# Editing a minibinder against an FMN reductase-like protein

The target is an NADPH-dependent FMN reductase-like domain-containing protein.

Target sequence: MKAFQSCLQRSIVMKATALVVSARKHGNCYDFAQFVLDNCKTQGIETELINFYDHTITPCQGCDYECIQRLDPHKAENAPCPIQDDVRMIWEKTWQSEILFLFVPNYGGTPPALWGAFSERSQAFFRQAPVEKLKKSVVSAVLLVSPHQSSGAPWALSFMGDEVKGMDRKVVGFEVINPPEFMDEYTFHPLIQDAEIQRRLLYVTEKTWHAAKKLNNQ

Starting binder sequence: MSDKLFELSDYALDFAIENNISIEELLDDPSPEVVKMILEKYGDKYESEEEVVAAIEFAKEIFLD

Modelled complex:
Amino acid sequence: MKAFQSCLQRSIVMKATALVVSARKHGNCYDFAQFVLDNCKTQGIETELINFYDHTITPCQGCDYECIQRLDPHKAENAPCPIQDDVRMIWEKTWQSEILFLFVPNYGGTPPALWGAFSERSQAFFRQAPVEKLKKSVVSAVLLVSPHQSSGAPWALSFMGDEVKGMDRKVVGFEVINPPEFMDEYTFHPLIQDAEIQRRLLYVTEKTWHAAKKLNNQ
Amino acid sequence: MSDKLFELSDYALDFAIENNISIEELLDDPSPEVVKMILEKYGDKYESEEEVVAAIEFAKEIFLD
């Protein structure tokens, strides 16, 4: 009886969270995220999509720099960030997930500005991150680059690579989706309809939840 | 740190992006055909197909766990 109940508690349903960073709330990054999360659902994984542009994400305001002063590892707690917006809630939601997906467009060689605002604010919260839990979690990123492979795509790739490595999770996948060159006039074309793009998204997705299952003995 | 391997990894990734080749699949298992194409494109940078493969393996260490 107790062994049966313990077995059930150990088989807690995994959760996957997708962060969609695109200014187009229902554009290609959103479609990619939905496609990826739908595949996770077929595996019994609970899913949540967080669209950054549904939220208030304020860049650091340079308050009294108290969060910088609390980088000392000998202090018991961080002072809370005084900014009343959605950044803390979004970080906390990501910490509830064993699987994190990032869907990030390339905006002129960099991620969108809201990513920078979200990421830089993590300094106020990093001591609250459940580091031991995050070591059992995974992250994968999908970048959407311009139809003509802007000269900035490699820089956005390197920038997001560093960002992802800093998340205390196992980095499993890192894919770049590039519209076919001949589709210049179809920048807003629903790329999710392309069979090759679907195949690449599935490859990254399956690799990612496989790794999460392995880390969690499922 | 090998500055050369870091630079060579960028050339391989740029090639994949320019030619709509999956970065994820390149990092997992580069096909011999893609390795040859990279060497043909960047023959002034790479000394051999083995160096192309080494650069791809270095990129894998940079981006993946």

Every structure and binding outcome here is computed rather than measured.

## I23N/E25Y/L64S

True or false: relative to the starting design, I23N/E25Y/L64S favors binding? False; predicted binding falls sharply.

In the starting binder, I23 rests on target V176, E25 forms a salt bridge with target R199, and L64 lies against target G173. The variant cannot be placed reliably. Trading hydrophobic side chains for polar ones while removing a charge is plausibly costly, but no single edit can be blamed. The starting design remains the incumbent, the best so far.

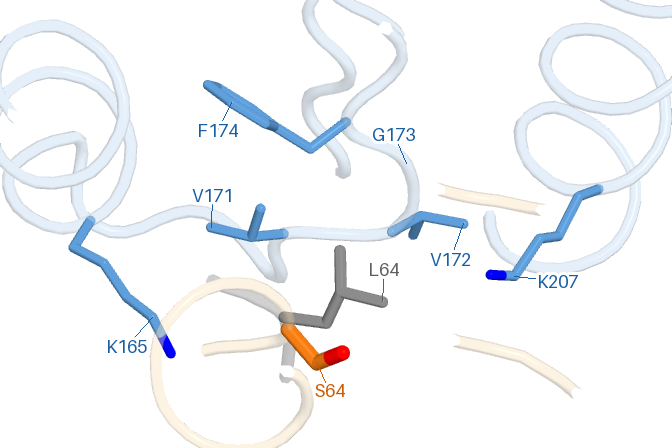
L64S is laid onto the earlier pose, with the old side chain gray, the new one orange, and target residues including K165 and G173 blue. Each close-up shows one of several predicted models, with close polar atoms joined by dashes; a bond that most other predictions lack is treated as absent in the text.

## E24Q

With E24Q, does the binder become less sticky? No, it is predicted to be far stickier, and this becomes the incumbent.

Like the glutamate, binder Q24 nestles among target G173, E175, Y203 and V204 and hydrogen-bonds to the backbone of F174. It gives up the salt bridge to target K207. A neutral amide of the same length probably costs less to bury here, and it can donate a hydrogen bond as well as accept one.

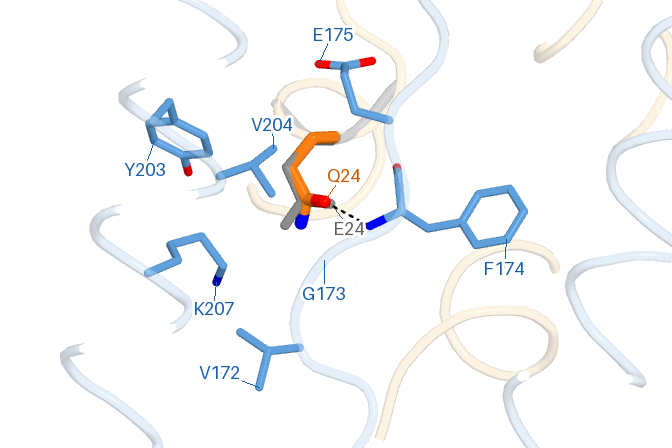
E24Q is shown among target G173, F174, E175, Y203, V204 and K207.

## N20Y/I21D/Q24N

Should we worry that N20Y/I21D/Q24N might wreck binding? Yes, binding is predicted to worsen greatly, so the incumbent stays.

Binder N20 hydrogen-bonds to target R200, which I21 only grazes. After the edits, no dependable binding arrangement emerges. Asparagine may be too short to reach the target's F174 backbone as Q24 does, though the bulky tyrosine or the new charge could also be responsible.

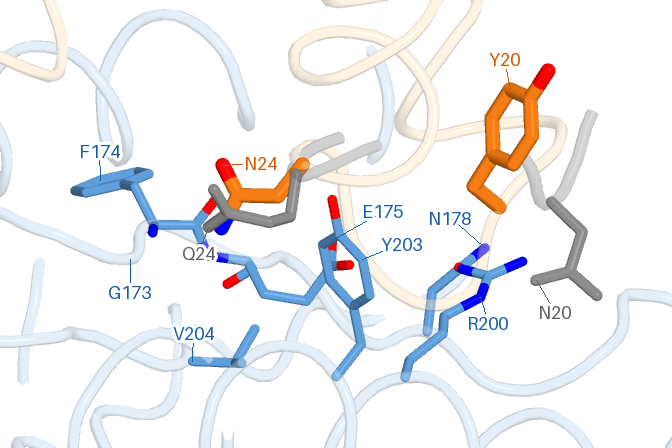
Q24N and N20Y are laid onto the earlier pose near target F174, E175, N178 and R200.

## L13Y

Would you say the binder attaches better after L13Y? No, it is expected to attach less well, and leucine stays.

In the binder's first helix, L13 only brushes target L157. Tyrosine packs against it, and binder D10 gains contact with target P154. These added contacts do not explain the decline.

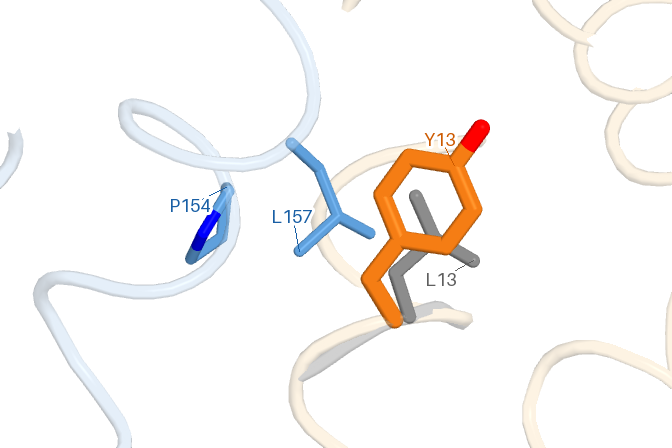
L13Y is shown beside target P154 and L157.

## E18S/D28E/D65N

Quickly, does E18S/D28E/D65N improve binding? No, modelled binding is worse, and the edits are dropped.

Binder position 18 hardly meets target S150 either way, and E28 preserves the links of D28 to target Y203 and K207. At the binder's C-terminus, N65 still holds the backbone of target V171 but loses the salt bridge to K165. That loss is a likely cause, although this step does not isolate it.

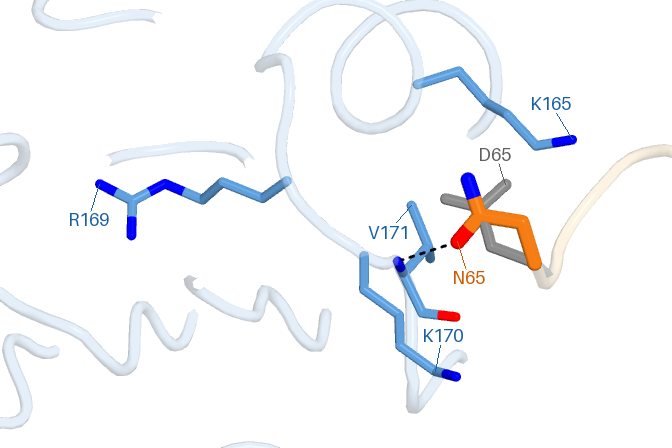
D65N is shown with target K165, K170 and V171.

## D65M

True or false: D65M favors binding over the incumbent? False; it is predicted to disfavor binding strongly, and aspartate stays.

Methionine loses both the salt bridge to target K165 and the hydrogen bonds to V171. The backbone bond to K165 also shifts from binder L64 to I62. A long, nonpolar side chain seems ill suited to this lysine-rich patch.

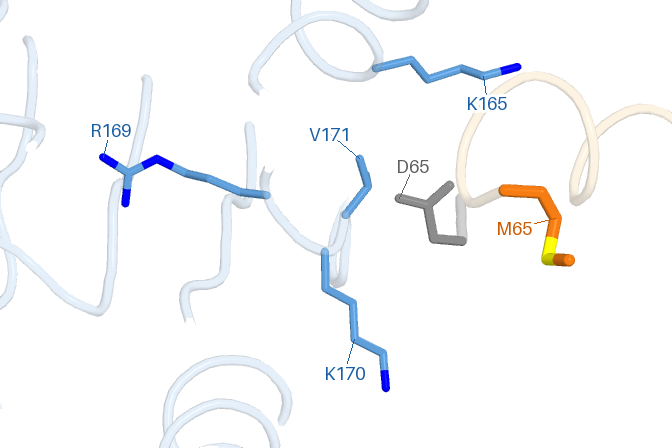
D65M is shown near target K165, K170 and V171.

## I23Y/Q24G/D65E

Does I23Y/Q24G/D65E make the binder less sticky? Yes, far less by prediction, so nothing carries forward.

Binder Y23 adds contact with target L157, but G24 has no side chain to pack against target Y203 and V204 or bond to F174. Binder E65 keeps its charge yet scarcely meets target K165 and lets go of V171. Length may therefore matter at position 65, though the effects of these edits are entangled.

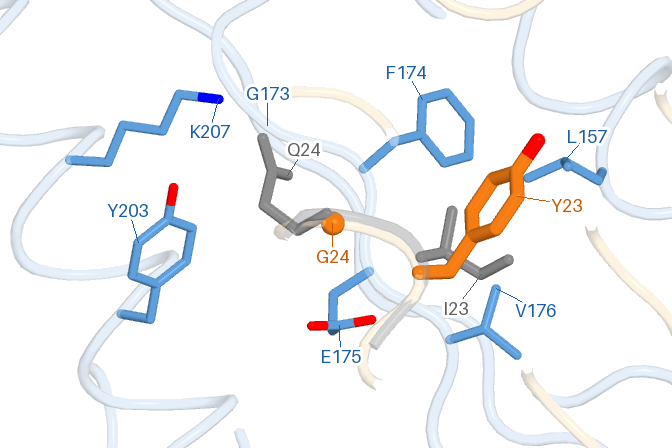
Q24G and I23Y are shown with target L157, F174, V176 and Y203.

## E25D/F63Q/D65L

Is there reason to fear E25D/F63Q/D65L? Yes, computed binding is much worse, and the incumbent holds.

F63, in the binder's fourth helix, covers target L157, S158, G161 and F174. Glutamine removes that aromatic surface, while the other edits shorten the partner of target R199 and remove the acidic side chain facing K165. Any of these could hurt, and the variant's placement is too uncertain to read new contacts.

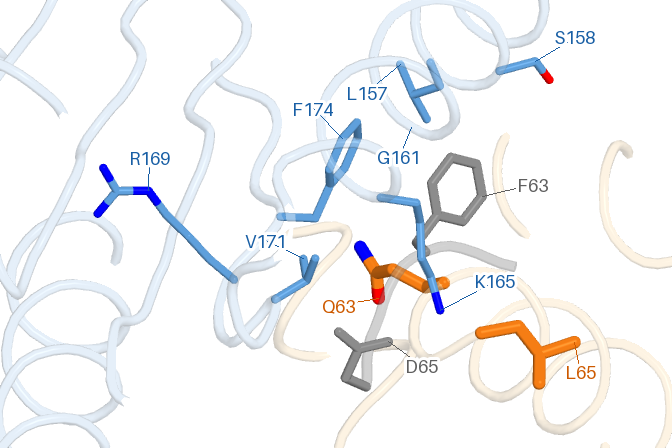
F63Q and D65L are laid onto the earlier pose by target L157, K165, V171 and F174.

## D14E/N20H/I23V

Can you say whether the binder attaches better after D14E/N20H/I23V? Yes, it is predicted to, and all three edits join E24Q in the incumbent.

In the binder's loop, H20 trades hydrogen bonds with target R200 for packing against N178 and a bond to its backbone. Binder V23 keeps isoleucine's contacts with target E175 and V176, and E14 stays peripheral. Binder L13 and I17 now settle against target L157 and N178, respectively. The first helix may be seated better, but this step cannot apportion the credit.

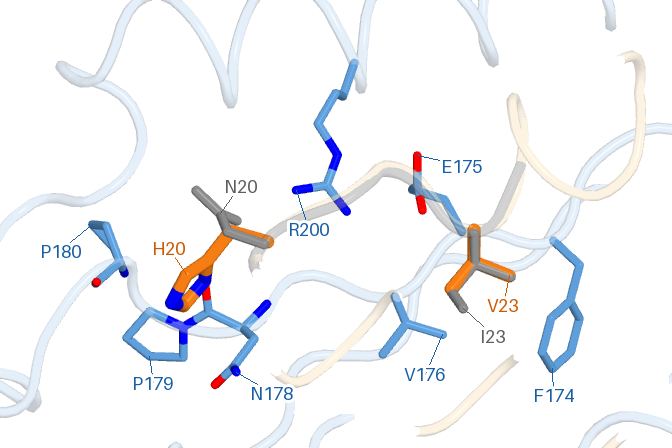
I23V and N20H are shown with target E175, V176, N178 and R200.

## D28E/I62H/D65N

Does D28E/I62H/D65N help binding? No, predicted binding declines, and the edits are set aside.

Binder E28 again keeps its partners, and H62 only skims target S158, D162 and K165. Binder N65 retains just its backbone pairing with target V171, while K165 loses both its salt bridge and its bond to binder L64. A loosened tail is the likeliest explanation.

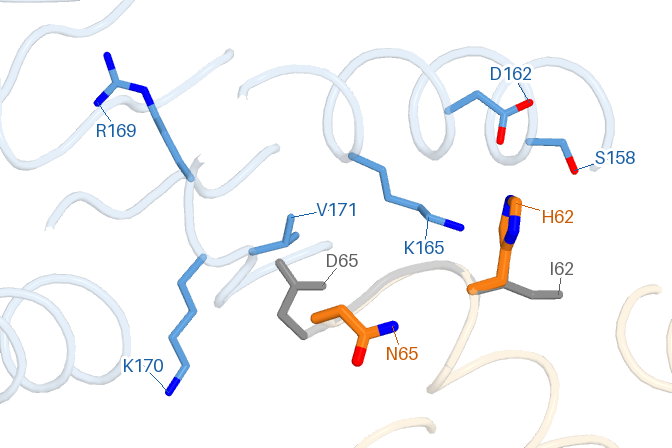
D65N and I62H are shown near target S158, D162, K165 and V171.

## D65N

True or false: D65N alone favors binding? False; it is expected to disfavor binding, so D65 remains.

Asparagine is nearly the same shape and still hydrogen-bonds to target V171. However, the salt bridge to target K165 and the packing against K170 disappear, and K165 switches from the backbone of binder L64 to that of I62. This isolated edit suggests that the charge itself matters.

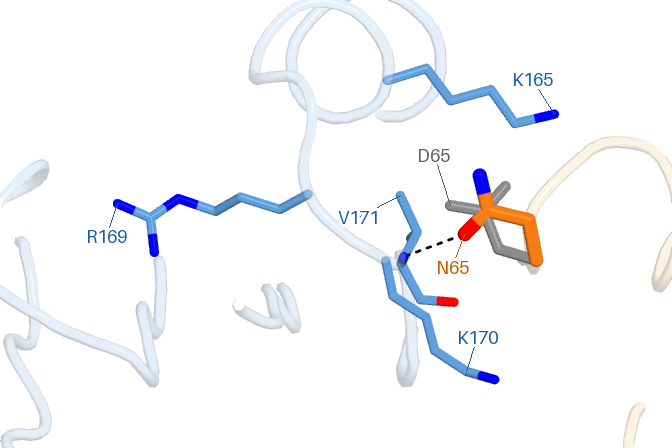
D65N is shown beside target K165, R169, K170 and V171.

## D28R/L64H/D65Y

With D28R/L64H/D65Y, does the binder lose stickiness? Yes, the predicted loss is large, and the incumbent stands.

Binder D28 and D65 pair with target K207 and K165, while L64 rests on target G173. Arginine may be repelled by K207, and tyrosine cannot replace a salt bridge. These remain inferences, since the variant finds no trustworthy position on the target.

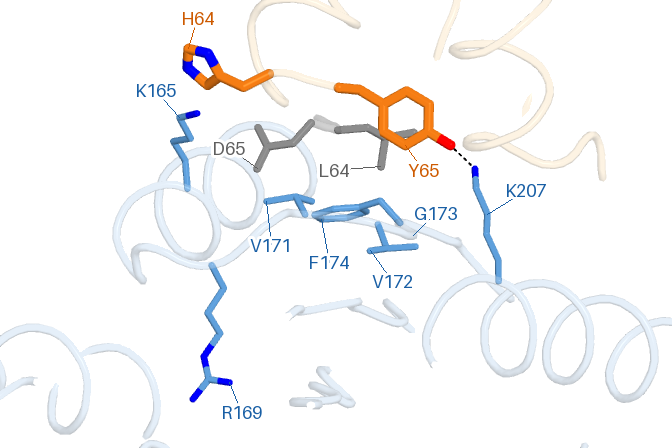
D65Y and L64H are shown with target K165, V171, G173 and K207.

## V23I

Should the reversion V23I worry us? Yes, binding is predicted to worsen, and valine is kept.

Either residue touches target V176 and bonds through its backbone to E175. With isoleucine, though, binder Q24 loses its own backbone bond to E175, and binder L13 no longer packs against target L157. The extra carbon seems to disturb the surrounding fit, which suggests that valine contributes to the earlier gain.

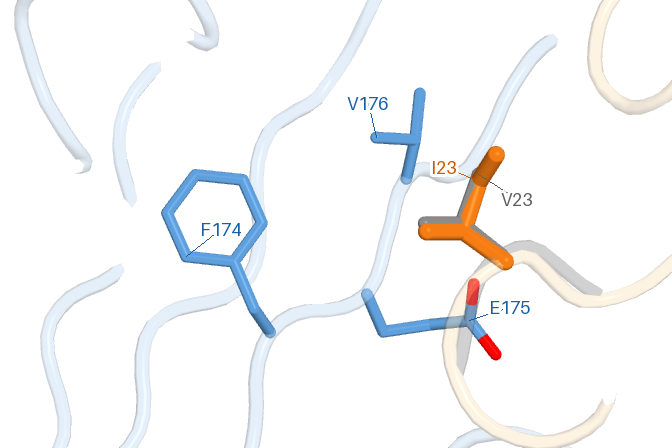
V23I is shown against target F174, E175 and V176.

## L13A

Do you expect better attachment after L13A? No, modelled attachment is weaker, and leucine is retained.

Binder L13 packs against target L157, which alanine hardly reaches. Since tyrosine also fares worse, albeit in an earlier incumbent, a medium-sized aliphatic side chain appears to suit this spot.

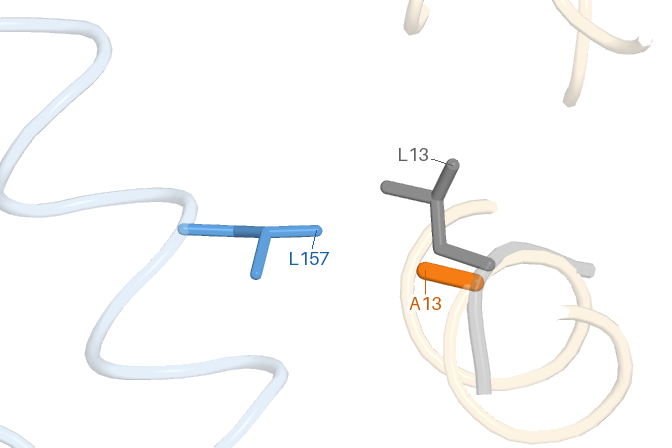
L13A is shown next to target L157.

## H20N/Y42N/D65N

Briefly, does H20N/Y42N/D65N strengthen binding? No, computed binding is worse, and the incumbent is unchanged.

Binder N20 returns from target N178 to R200, and binder L13 and I17 lose packing against target L157 and N178. Binder position 42 has no lasting target contact either way. N65 again lacks the salt bridge to target K165. Because D65N is unfavorable alone, the cost of the other edits is uncertain.

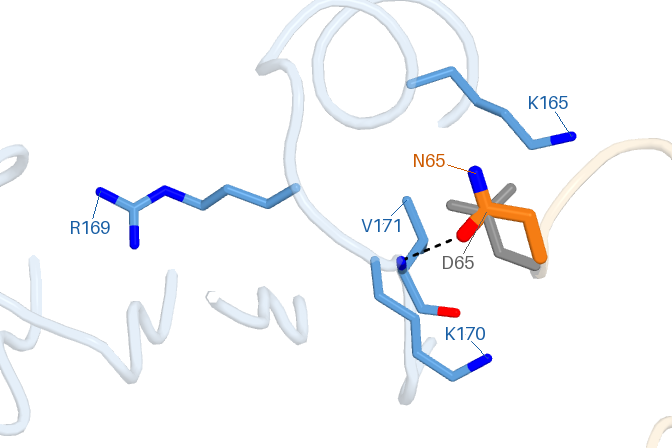
D65N is shown amid target K165, K170 and V171.

## What does this target want from a binder?

The best design carries D14E/N20H/I23V/E24Q and is predicted to bind far better than the start, with a confidently modelled interface.

Final binder sequence: MSDKLFELSDYALEFAIENHISVQELLDDPSPEVVKMILEKYGDKYESEEEVVAAIEFAKEIFLD

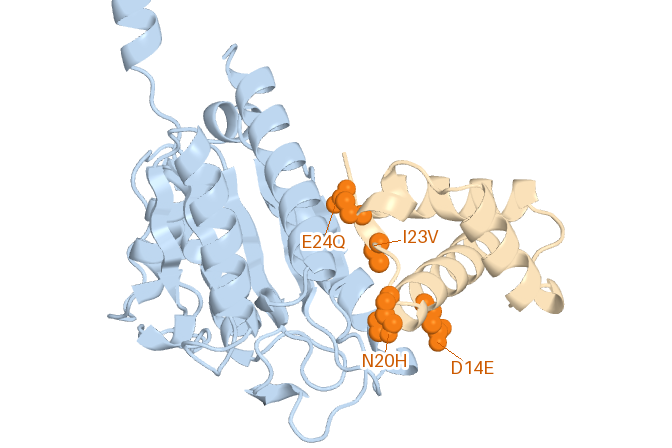
The whole complex shows the target in pale blue and the binder in pale orange, with the side chains of D14E/N20H/I23V/E24Q as orange spheres.

The predictions favor a binder that grips the target strand from G173 to V176. The clearest gain comes from a neutral glutamine at binder position 24, reaching the target's F174 backbone, with a compact valine beside it at 23. Leucine at 13 suits target L157. Histidine at 20, against target N178, and phenylalanine at 63, over target L157 and F174, belong to the favored interface, though neither is tested alone.

Around this center, the predictions favor acidic binder residues facing basic target ones: D65 with K165 and, on less direct evidence, E25 with R199 and D28 with K207. They argue against replacing the terminal aspartate, restoring the charge at 24, enlarging 23, or putting alanine or tyrosine at 13. Shortening 24 or making 63 and 64 polar also looks risky, although those edits appear only in combination.